# Substitutions in a minibinder against phosphopantetheine adenylyltransferase

The target is phosphopantetheine adenylyltransferase from an Actinomycetes bacterium.

Target sequence: MKILIPGSFDPPTNGHIDVINRCSDIFSDIVVGVVVNPSKDSLFSPDERSSILEEIYSNKSNVTVESFEGLLVDFATSQSVDAIVKGLRAMTDFDYEFQMAQANSTLKGFETIFIPSSPEYGYLSSSMVKEIHSYGGDISSLVPKNVLEKMKNV

Starting minibinder sequence: SEKLRELNKAMIKIMKIGIEDFYNLVKAGKLKEALDYGWFVYAQASALFLRIRRAYKQGGASDEDFEEAKEILENFKKEVEELQKKLEEIEKNS

This is the structural model for those sequences.
Amino acid sequence: MKILIPGSFDPPTNGHIDVINRCSDIFSDIVVGVVVNPSKDSLFSPDERSSILEEIYSNKSNVTVESFEGLLVDFATSQSVDAIVKGLRAMTDFDYEFQMAQANSTLKGFETIFIPSSPEYGYLSSSMVKEIHSYGGDISSLVPKNVLEKMKNV
Amino acid sequence: SEKLRELNKAMIKIMKIGIEDFYNLVKAGKLKEALDYGWFVYAQASALFLRIRRAYKQGGASDEDFEEAKEILENFKKEVEELQKKLEEIEKNS
């Protein structure tokens, strides 16, 4: 079964890596979809975000990283995925995520599956990483090493 | 169909991942955190079970997969409830 894990990954966090790794143990083929939104300010360019993830997964042949712009379900169709999988944190608004999953199913018939994040990463988001970093806080336990190095230059 | 059967088996594996995380919190002595996480996992696992049950009623899941998912959910609920009782007793004595 081939699945799509979508996200901005700006920056990628250890919470994102946890979800991708859990999915790689369950599903045979993983597409990590880096969402390009030109109307949003981002910390890293889409190419930078994709490169970070490609480096992390260079030794995992069943994980592919692709950037995309536009509707998630159109990208899912172009990649021939069987389902969309999203991480679910304890603090996530489950009703909102369920509404978005139903909308995607209605548009193209894609099933969305939620996989729980490790409790260790239940509060971890890219926004939290950016905020802690902006105050000079230590993010070394929150992000992959290659993200940590790139964050030194921002 | 085979894709639907694969999806149902994947959902059962996902139910087990959240439950294992709960047990790891309990083993670490993080009982209050384990309780909150346990109810979160129970809610998510219940949603997965309802999807498996729907597939089962339509002939898209085996008897074995349906019964496994049902047993997992029922047993986990009992374990979270027992942890809740344990913590309530500890708080009464503090």
């Amino acid at each position: 079964m081939k699945i799509l894990i979508p996200g901005s990954f700006d920056p990628p966090t250890n919470g994102h890596i946890d979800v991708i790794n859990r999915c790689s143990d369950i599903f045979s083929d993983i597409v990590v979809g880096v969402v390009v939104n030109p109307s949003k300010d981002s910390l890293f360019s889409p190419d930078e975000r994709s490169s970070i993830l490609e480096e992390i997964y260079s030794n995992k042949s069943n994980v592919t990283v692709e950037s995309f712009e536009g509707l998630l379900v159109d990208f899912a169709t172009s990649q021939s995925v069987d389902a969309i999988v999203k991480g679910l944190r304890a603090m996530t608004d489950f009703d909102y995520e369920f509404q978005m999953a139903q909308a995607n199913s209605t548009l193209k018939g894609f099933e969305t599956i939620f996989i729980p994040s490790s409790p260790e990463y239940g509060y971890l988001s890219s926004s939290m990483v950016k905020e802690i970093h902006s105050y000079g806080g230590d993010i070394s336990s929150l992000v992959p090493k290659n993200v940590l190095e790139k964050m030194k230059n921002v | 169909s085979e894709k639907l059967r694969e999806l149902n088996k994947a959902m059962i594996k996902i139910m087990k991942i959240g439950i294992e995380d709960f047990y790891n919190l309990v083993k670490a002595g993080k009982l209050k955190e384990a309780l909150d996480y346990g109810w979160f996992v129970y809610a998510q696992a219940s949603a997965l079970f309802l999807r498996i049950r729907r597939a089962y009623k339509q002939g898209g899941a085996s008897d074995e997969d349906f019964e496994e998912a049902k047993e997992i959910l029922e047993n986990f609920k009992k374990e979270v409830e027992e942890l809740q009782k344990k913590l309530e007793e500890i708080e009464k004595n503090s």

None of these binders has been made or tested in a lab, so every structure and every effect on binding is a computed prediction.

1. The first variant carries I17L, in the binder's first helix, where isoleucine rests against the target's R22 and I26. The substitution is predicted to be tolerated, with no real gain or loss. Leucine leaves those two residues and meets the target's I115 instead, so one patch of nonpolar contact seems to be traded for another of similar worth. The starting design remains the parent, the design on which the next variant is built.

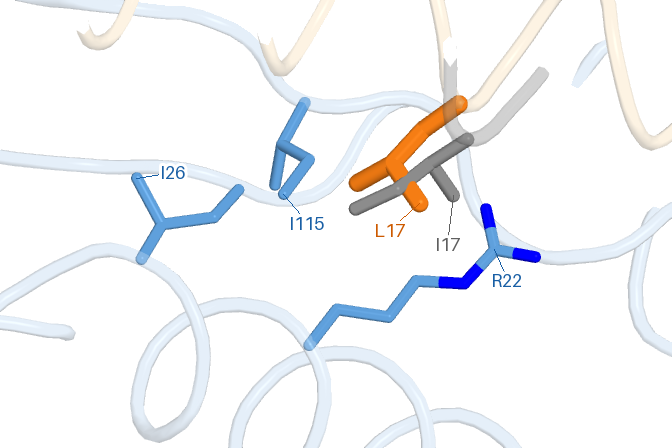
I17L beside target residues R22, I26 and I115, with the old side chain in gray, the new one in orange and the target's residues in blue. Each close-up shows one of several predicted models, with close polar atoms joined by dashes; the discussion ignores those that don't recur across predictions.

2. R51K changes an arginine in the second helix that forms a salt bridge with the target's E111 and a hydrogen bond to the backbone of its T112. This variant is predicted to be advantageous and becomes the parent. Lysine keeps the salt bridge and gives up the hydrogen bond. Elsewhere, binder I14 gains contact with target F27 and binder F40 and A43 reach target M91, while binder K13 leaves target I26. The slimmer charged group may let the helices settle more comfortably against the target's nonpolar residues.

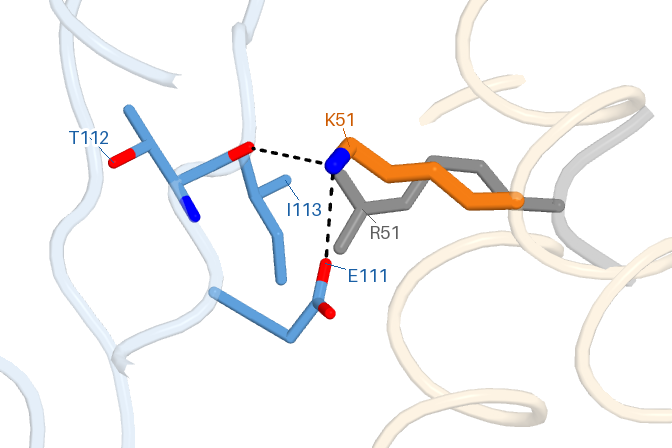
R51K with the target's E111, T112 and I113.

3. F66Y adds a hydroxyl to a phenylalanine in the third helix that has no lasting contact with the target. The change is predicted to be tolerated, leaving the design about level with the parent, and is not carried forward. Tyrosine makes no lasting contact either, which probably explains why the swap matters so little.

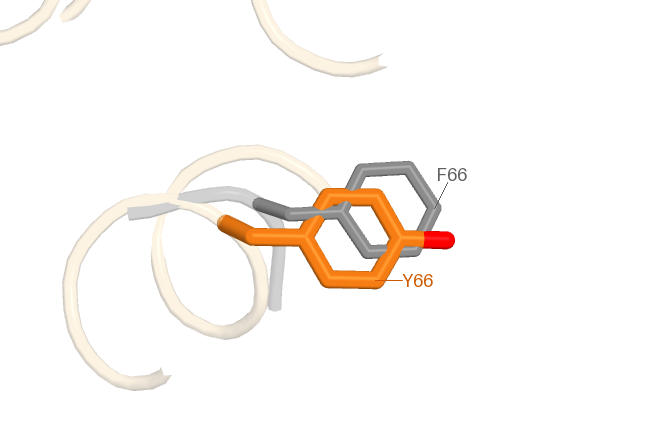
F66Y, with no target residue near enough to be drawn.

4. In the second helix, F40W enlarges a ring that lies against the target's L88, R89, A90, M91 and P116. Tryptophan is predicted to be tolerated but brings no advantage, so the parent keeps F40. The new ring holds all of those partners except M91. Binder A43 also loses target M91, and binder Y37 gains target A90 while losing its hydrogen bond to the backbone of target S117. The site appears to have room for a larger aromatic group, at the price of some rearrangement.

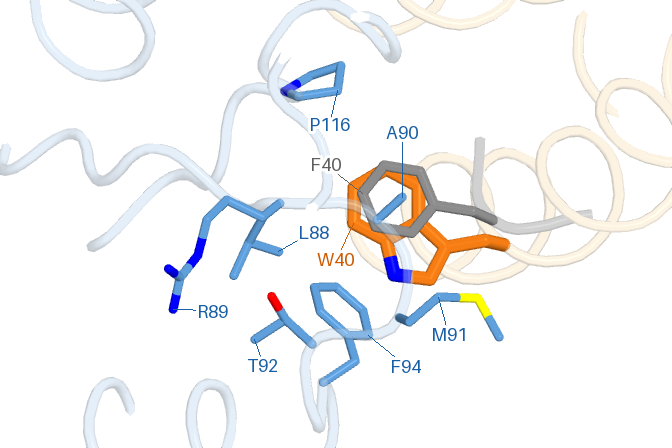
F40W among target residues including L88, R89, A90, M91 and P116.

5. L7I alters a first-helix leucine that touches the target's M1, E111 and I113. It is predicted to be damaging, and L7 stays. Isoleucine retains only M1, and binder E6 no longer rests against that target residue, although binder R54 gains a salt bridge with target E111. The two side chains are equal in size, so shape is the likely issue: isoleucine branches next to the backbone and seems unable to cover the same patch.

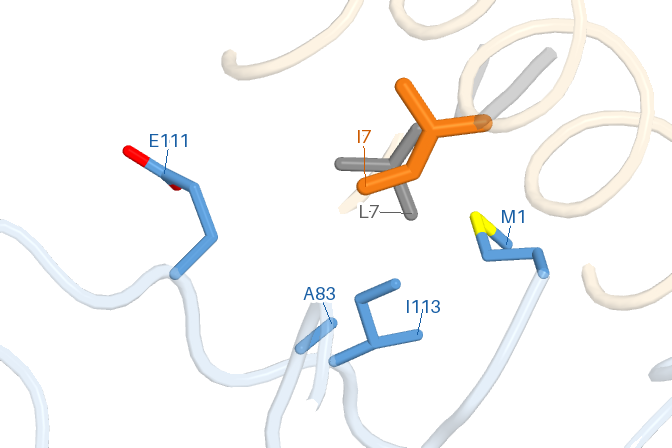
L7I near the target's M1, A83, E111 and I113.

6. F40Q puts a polar amide in place of the ring that spans target residues L88 to M91 and P116. The variant is predicted to be damaging and is set aside. Of those partners, glutamine keeps only M91. Nearby, binder Q44 picks up target L88 but loses its hydrogen bond to the backbone of target F114. Since tryptophan is accepted here, the likely cost is the loss of a broad nonpolar face.

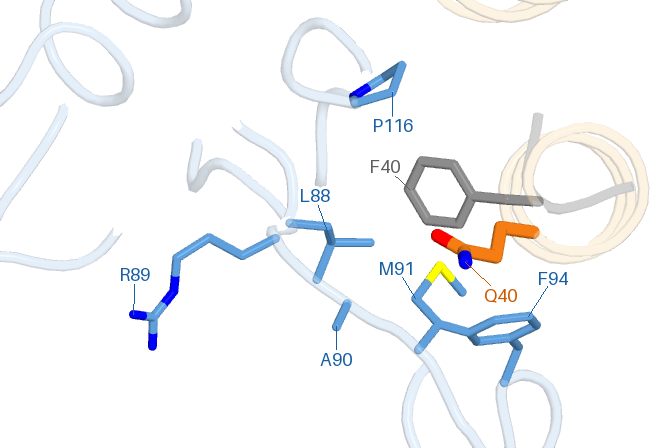
F40Q with target residues L88, R89, A90, M91, F94 and P116.

7. D21L replaces a first-helix aspartate that forms a salt bridge with the target's R22 and leans on its P119. Leucine here is predicted to be damaging, so the parent is unchanged. It still touches both residues but cannot pair with the arginine's charge. Other contacts shift too: binder Y37 and A43 gain target A90 and Y96, respectively, while binder I14, I17 and F40 lose target F27, R22 and M91. The missing salt bridge and the altered fit may both contribute.

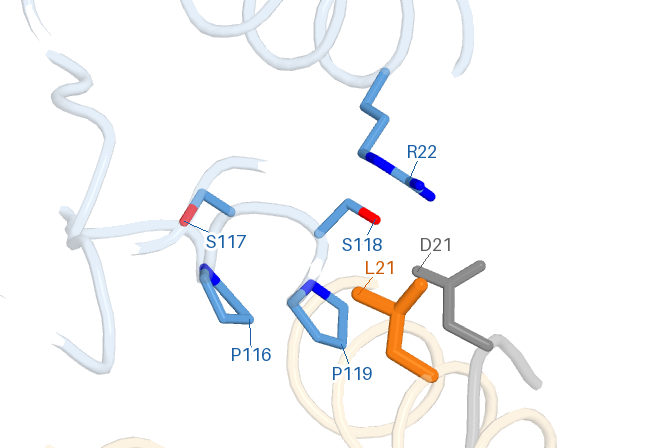
D21L alongside the target's R22 and its stretch from P116 to P119.

8. K51N exchanges the binder lysine that pairs with target E111 for a shorter, neutral side chain. The substitution is predicted to be damaging, and K51 is retained. Asparagine only grazes E111. Binder R54 forms a salt bridge with that glutamate instead, apparently without making up the loss. Taken with R51K, this suggests that the position benefits from a positive charge that can reach E111, and that lysine delivers it with a better fit than arginine.

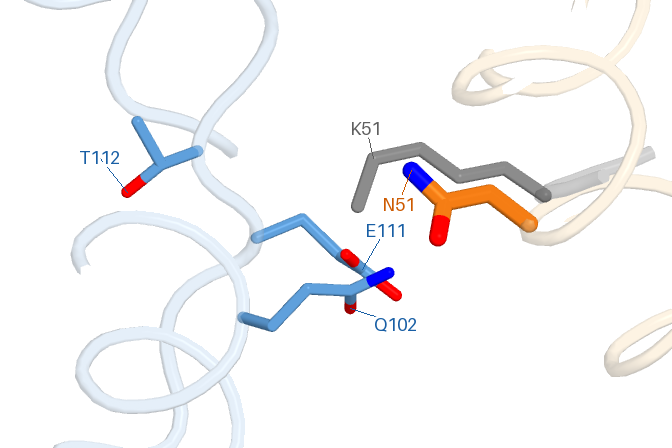
K51N with the target's Q102, E111 and T112.

9. F40Y adds a hydroxyl to the binder ring that sits against target L88, R89, A90, M91 and P116. Tyrosine is predicted to be damaging and is not adopted. It makes hydrogen bonds to the backbone of target L88 and S117 and still touches L88, A90 and P116, but it loses R89 and M91. Binder R54 also gains a salt bridge with target E111. One reading is that satisfying the hydroxyl pulls the ring out of its best position, or that the new bonds do not repay the cost of taking a polar group out of water.

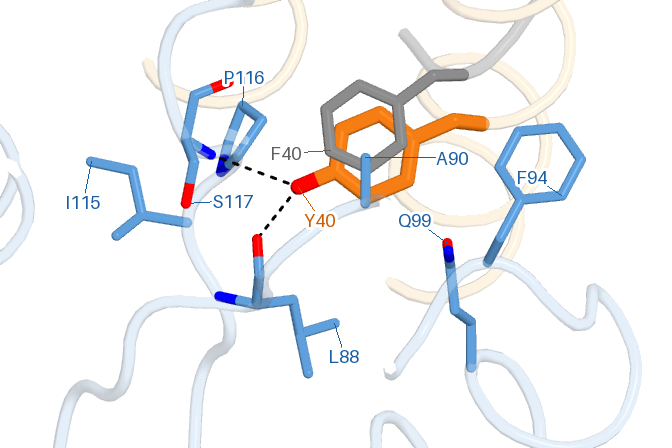
F40Y among target residues including L88, A90, P116 and S117.

10. E6D shortens a glutamate near the start of the first helix, which rests on the target's M1 and hydrogen bonds to its backbone. The change is predicted to be tolerated, with essentially no effect, and the parent keeps E6. Aspartate only brushes M1, which suggests that the original contact contributes little.

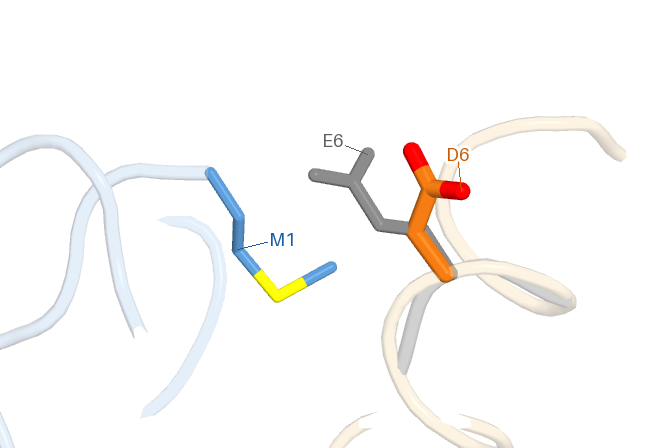
E6D next to the target's M1.

11. E6L makes the same binder position nonpolar, removing the carboxylate that bonds to the backbone of target M1. This variant is also predicted to be tolerated, on a par with the parent, and is not carried forward. Leucine lies against M1 without the hydrogen bond. With glutamate, aspartate and leucine all faring alike, the position seems to demand no particular chemistry.

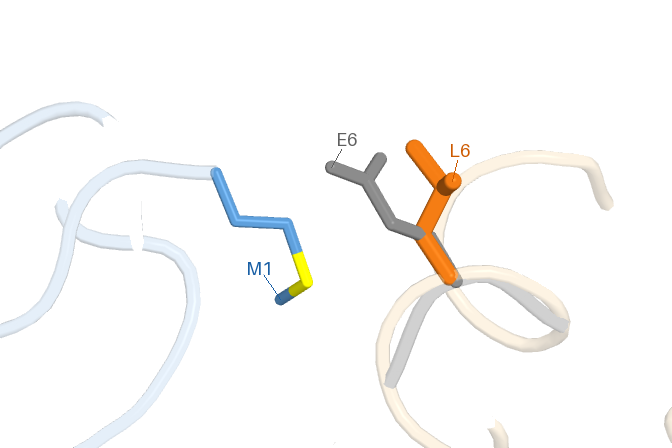
E6L next to the target's M1.

12. L7Y puts an aromatic ring where the binder's leucine meets target M1, E111 and I113. It is predicted to be damaging, so leucine remains. Tyrosine touches the same residues, and the contacts alone do not explain the result. Together with L7I, it hints that this patch suits the particular shape of leucine.

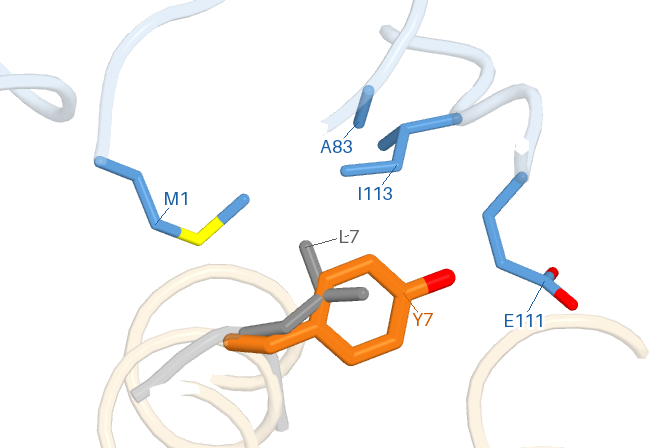
L7Y near the target's M1, A83, E111 and I113.

13. D21E lengthens by one carbon the binder aspartate that pairs with target R22 and touches target P119. The longer acid is predicted to be damaging and is dropped. Glutamate preserves both interactions, but binder I17 loses contact with target I26. Charge alone is evidently not enough. As with D21L, contacts shift elsewhere along the helix, so aspartate may offer the spacing that lets the salt bridge and the neighboring packing coexist.

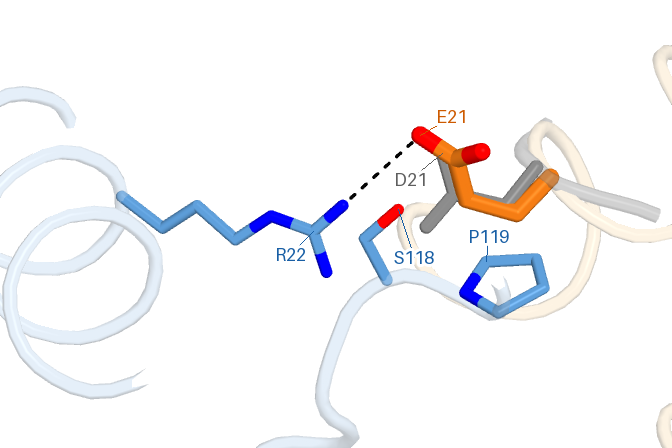
D21E with the target's R22, S118 and P119.

14. A10T replaces a first-helix alanine whose methyl group sits against the target's F27. The substitution is predicted to be severely damaging, and the parent keeps A10. Threonine still touches F27, so the contacts give no clear account of so large a drop. There may be too little room for a branched, partly polar side chain against the ring, and threonine is also less suited to a helix than alanine.

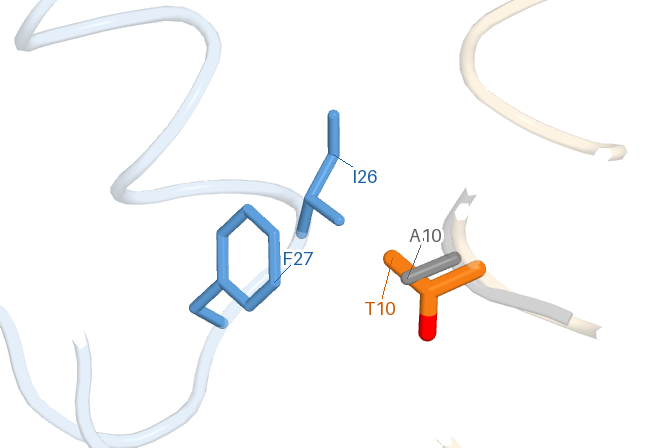
A10T beside the target's I26 and F27.

15. G18M adds a long side chain at a first-helix glycine that only just reaches the target's P116. Methionine is predicted to be damaging and is not kept. It does settle against P116, and binder Y37, Q44 and A47 gain contacts with target A90, Q99 and A103, respectively. However, binder E6 and I14 lose their packing against target M1 and F27, and binder Y37 loses its hydrogen bond to target S117. The added bulk probably nudges the binder into a less favorable position.

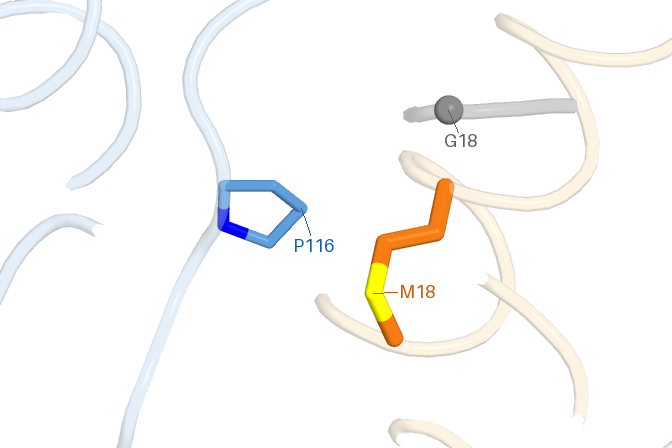
G18M with the target's P116.

16. Q44I changes a second-helix glutamine that hydrogen bonds to the backbone of target F114 and touches target P116. The variant is predicted to be advantageous and becomes the parent. Isoleucine gives up the hydrogen bond and nestles among the target's L88, F94, F114 and P116. Binder K51 gains target I113, while binder I14 loses target F27. The surroundings are largely nonpolar, so filling them with a hydrocarbon side chain is likely worth more than the polar bond it replaces.

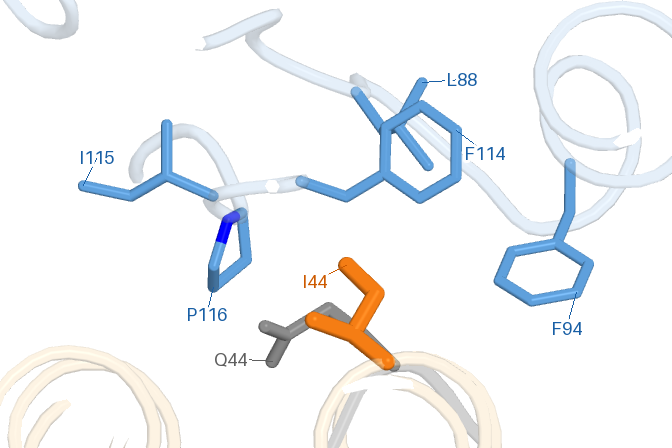
Q44I among the target's L88, F94, F114, I115 and P116.

The best design overall is Q44I/R51K, and together these substitutions are predicted to be strongly advantageous relative to the start. Its interface is modelled with confidence.

Final sequence: SEKLRELNKAMIKIMKIGIEDFYNLVKAGKLKEALDYGWFVYAIASALFLKIRRAYKQGGASDEDFEEAKEILENFKKEVEELQKKLEEIEKNS

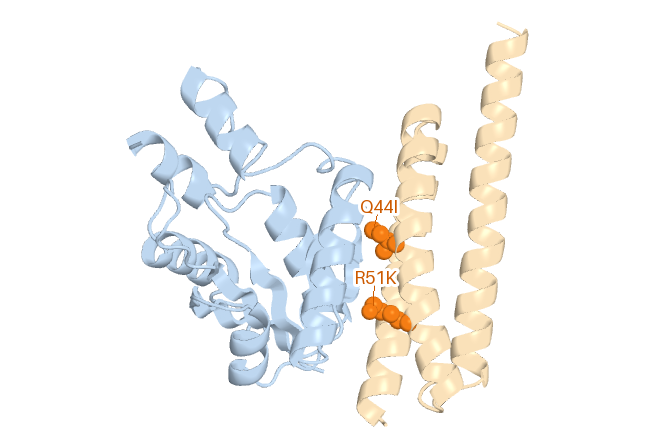
The final complex, with the target in pale blue, the binder in pale orange and the side chains changed by Q44I/R51K as orange spheres.

The predictions favor a binder that lays two helices across the target's nonpolar surface. On the second helix, F40 and I44 cover the patch around target L88, M91, F94, F114 and P116. Binder position 40 does best with phenylalanine or tryptophan, and position 44 prefers isoleucine to glutamine. On the first helix, the favored residues are leucine at position 7, against target M1, E111 and I113, and a small alanine at position 10, against target F27.

Charged contacts appear to depend on side-chain size as well as sign: the predictions favor aspartate at binder position 21 for target R22, and lysine at position 51 for target E111. In the final model, binder K3 and R54 also pair with target D82 and E111, and binder Y37 bonds to the backbone of target S117, though no variant substitutes them. Binder positions 6, 17 and 66 accept the changes tried.

The predictions argue most strongly against threonine at binder position 10. They also disfavor methionine in place of G18, isoleucine or tyrosine at 7, leucine or glutamate at 21, glutamine or tyrosine at 40, and asparagine at 51. On this surface they tend to reward a close nonpolar fit more than an extra hydrogen bond.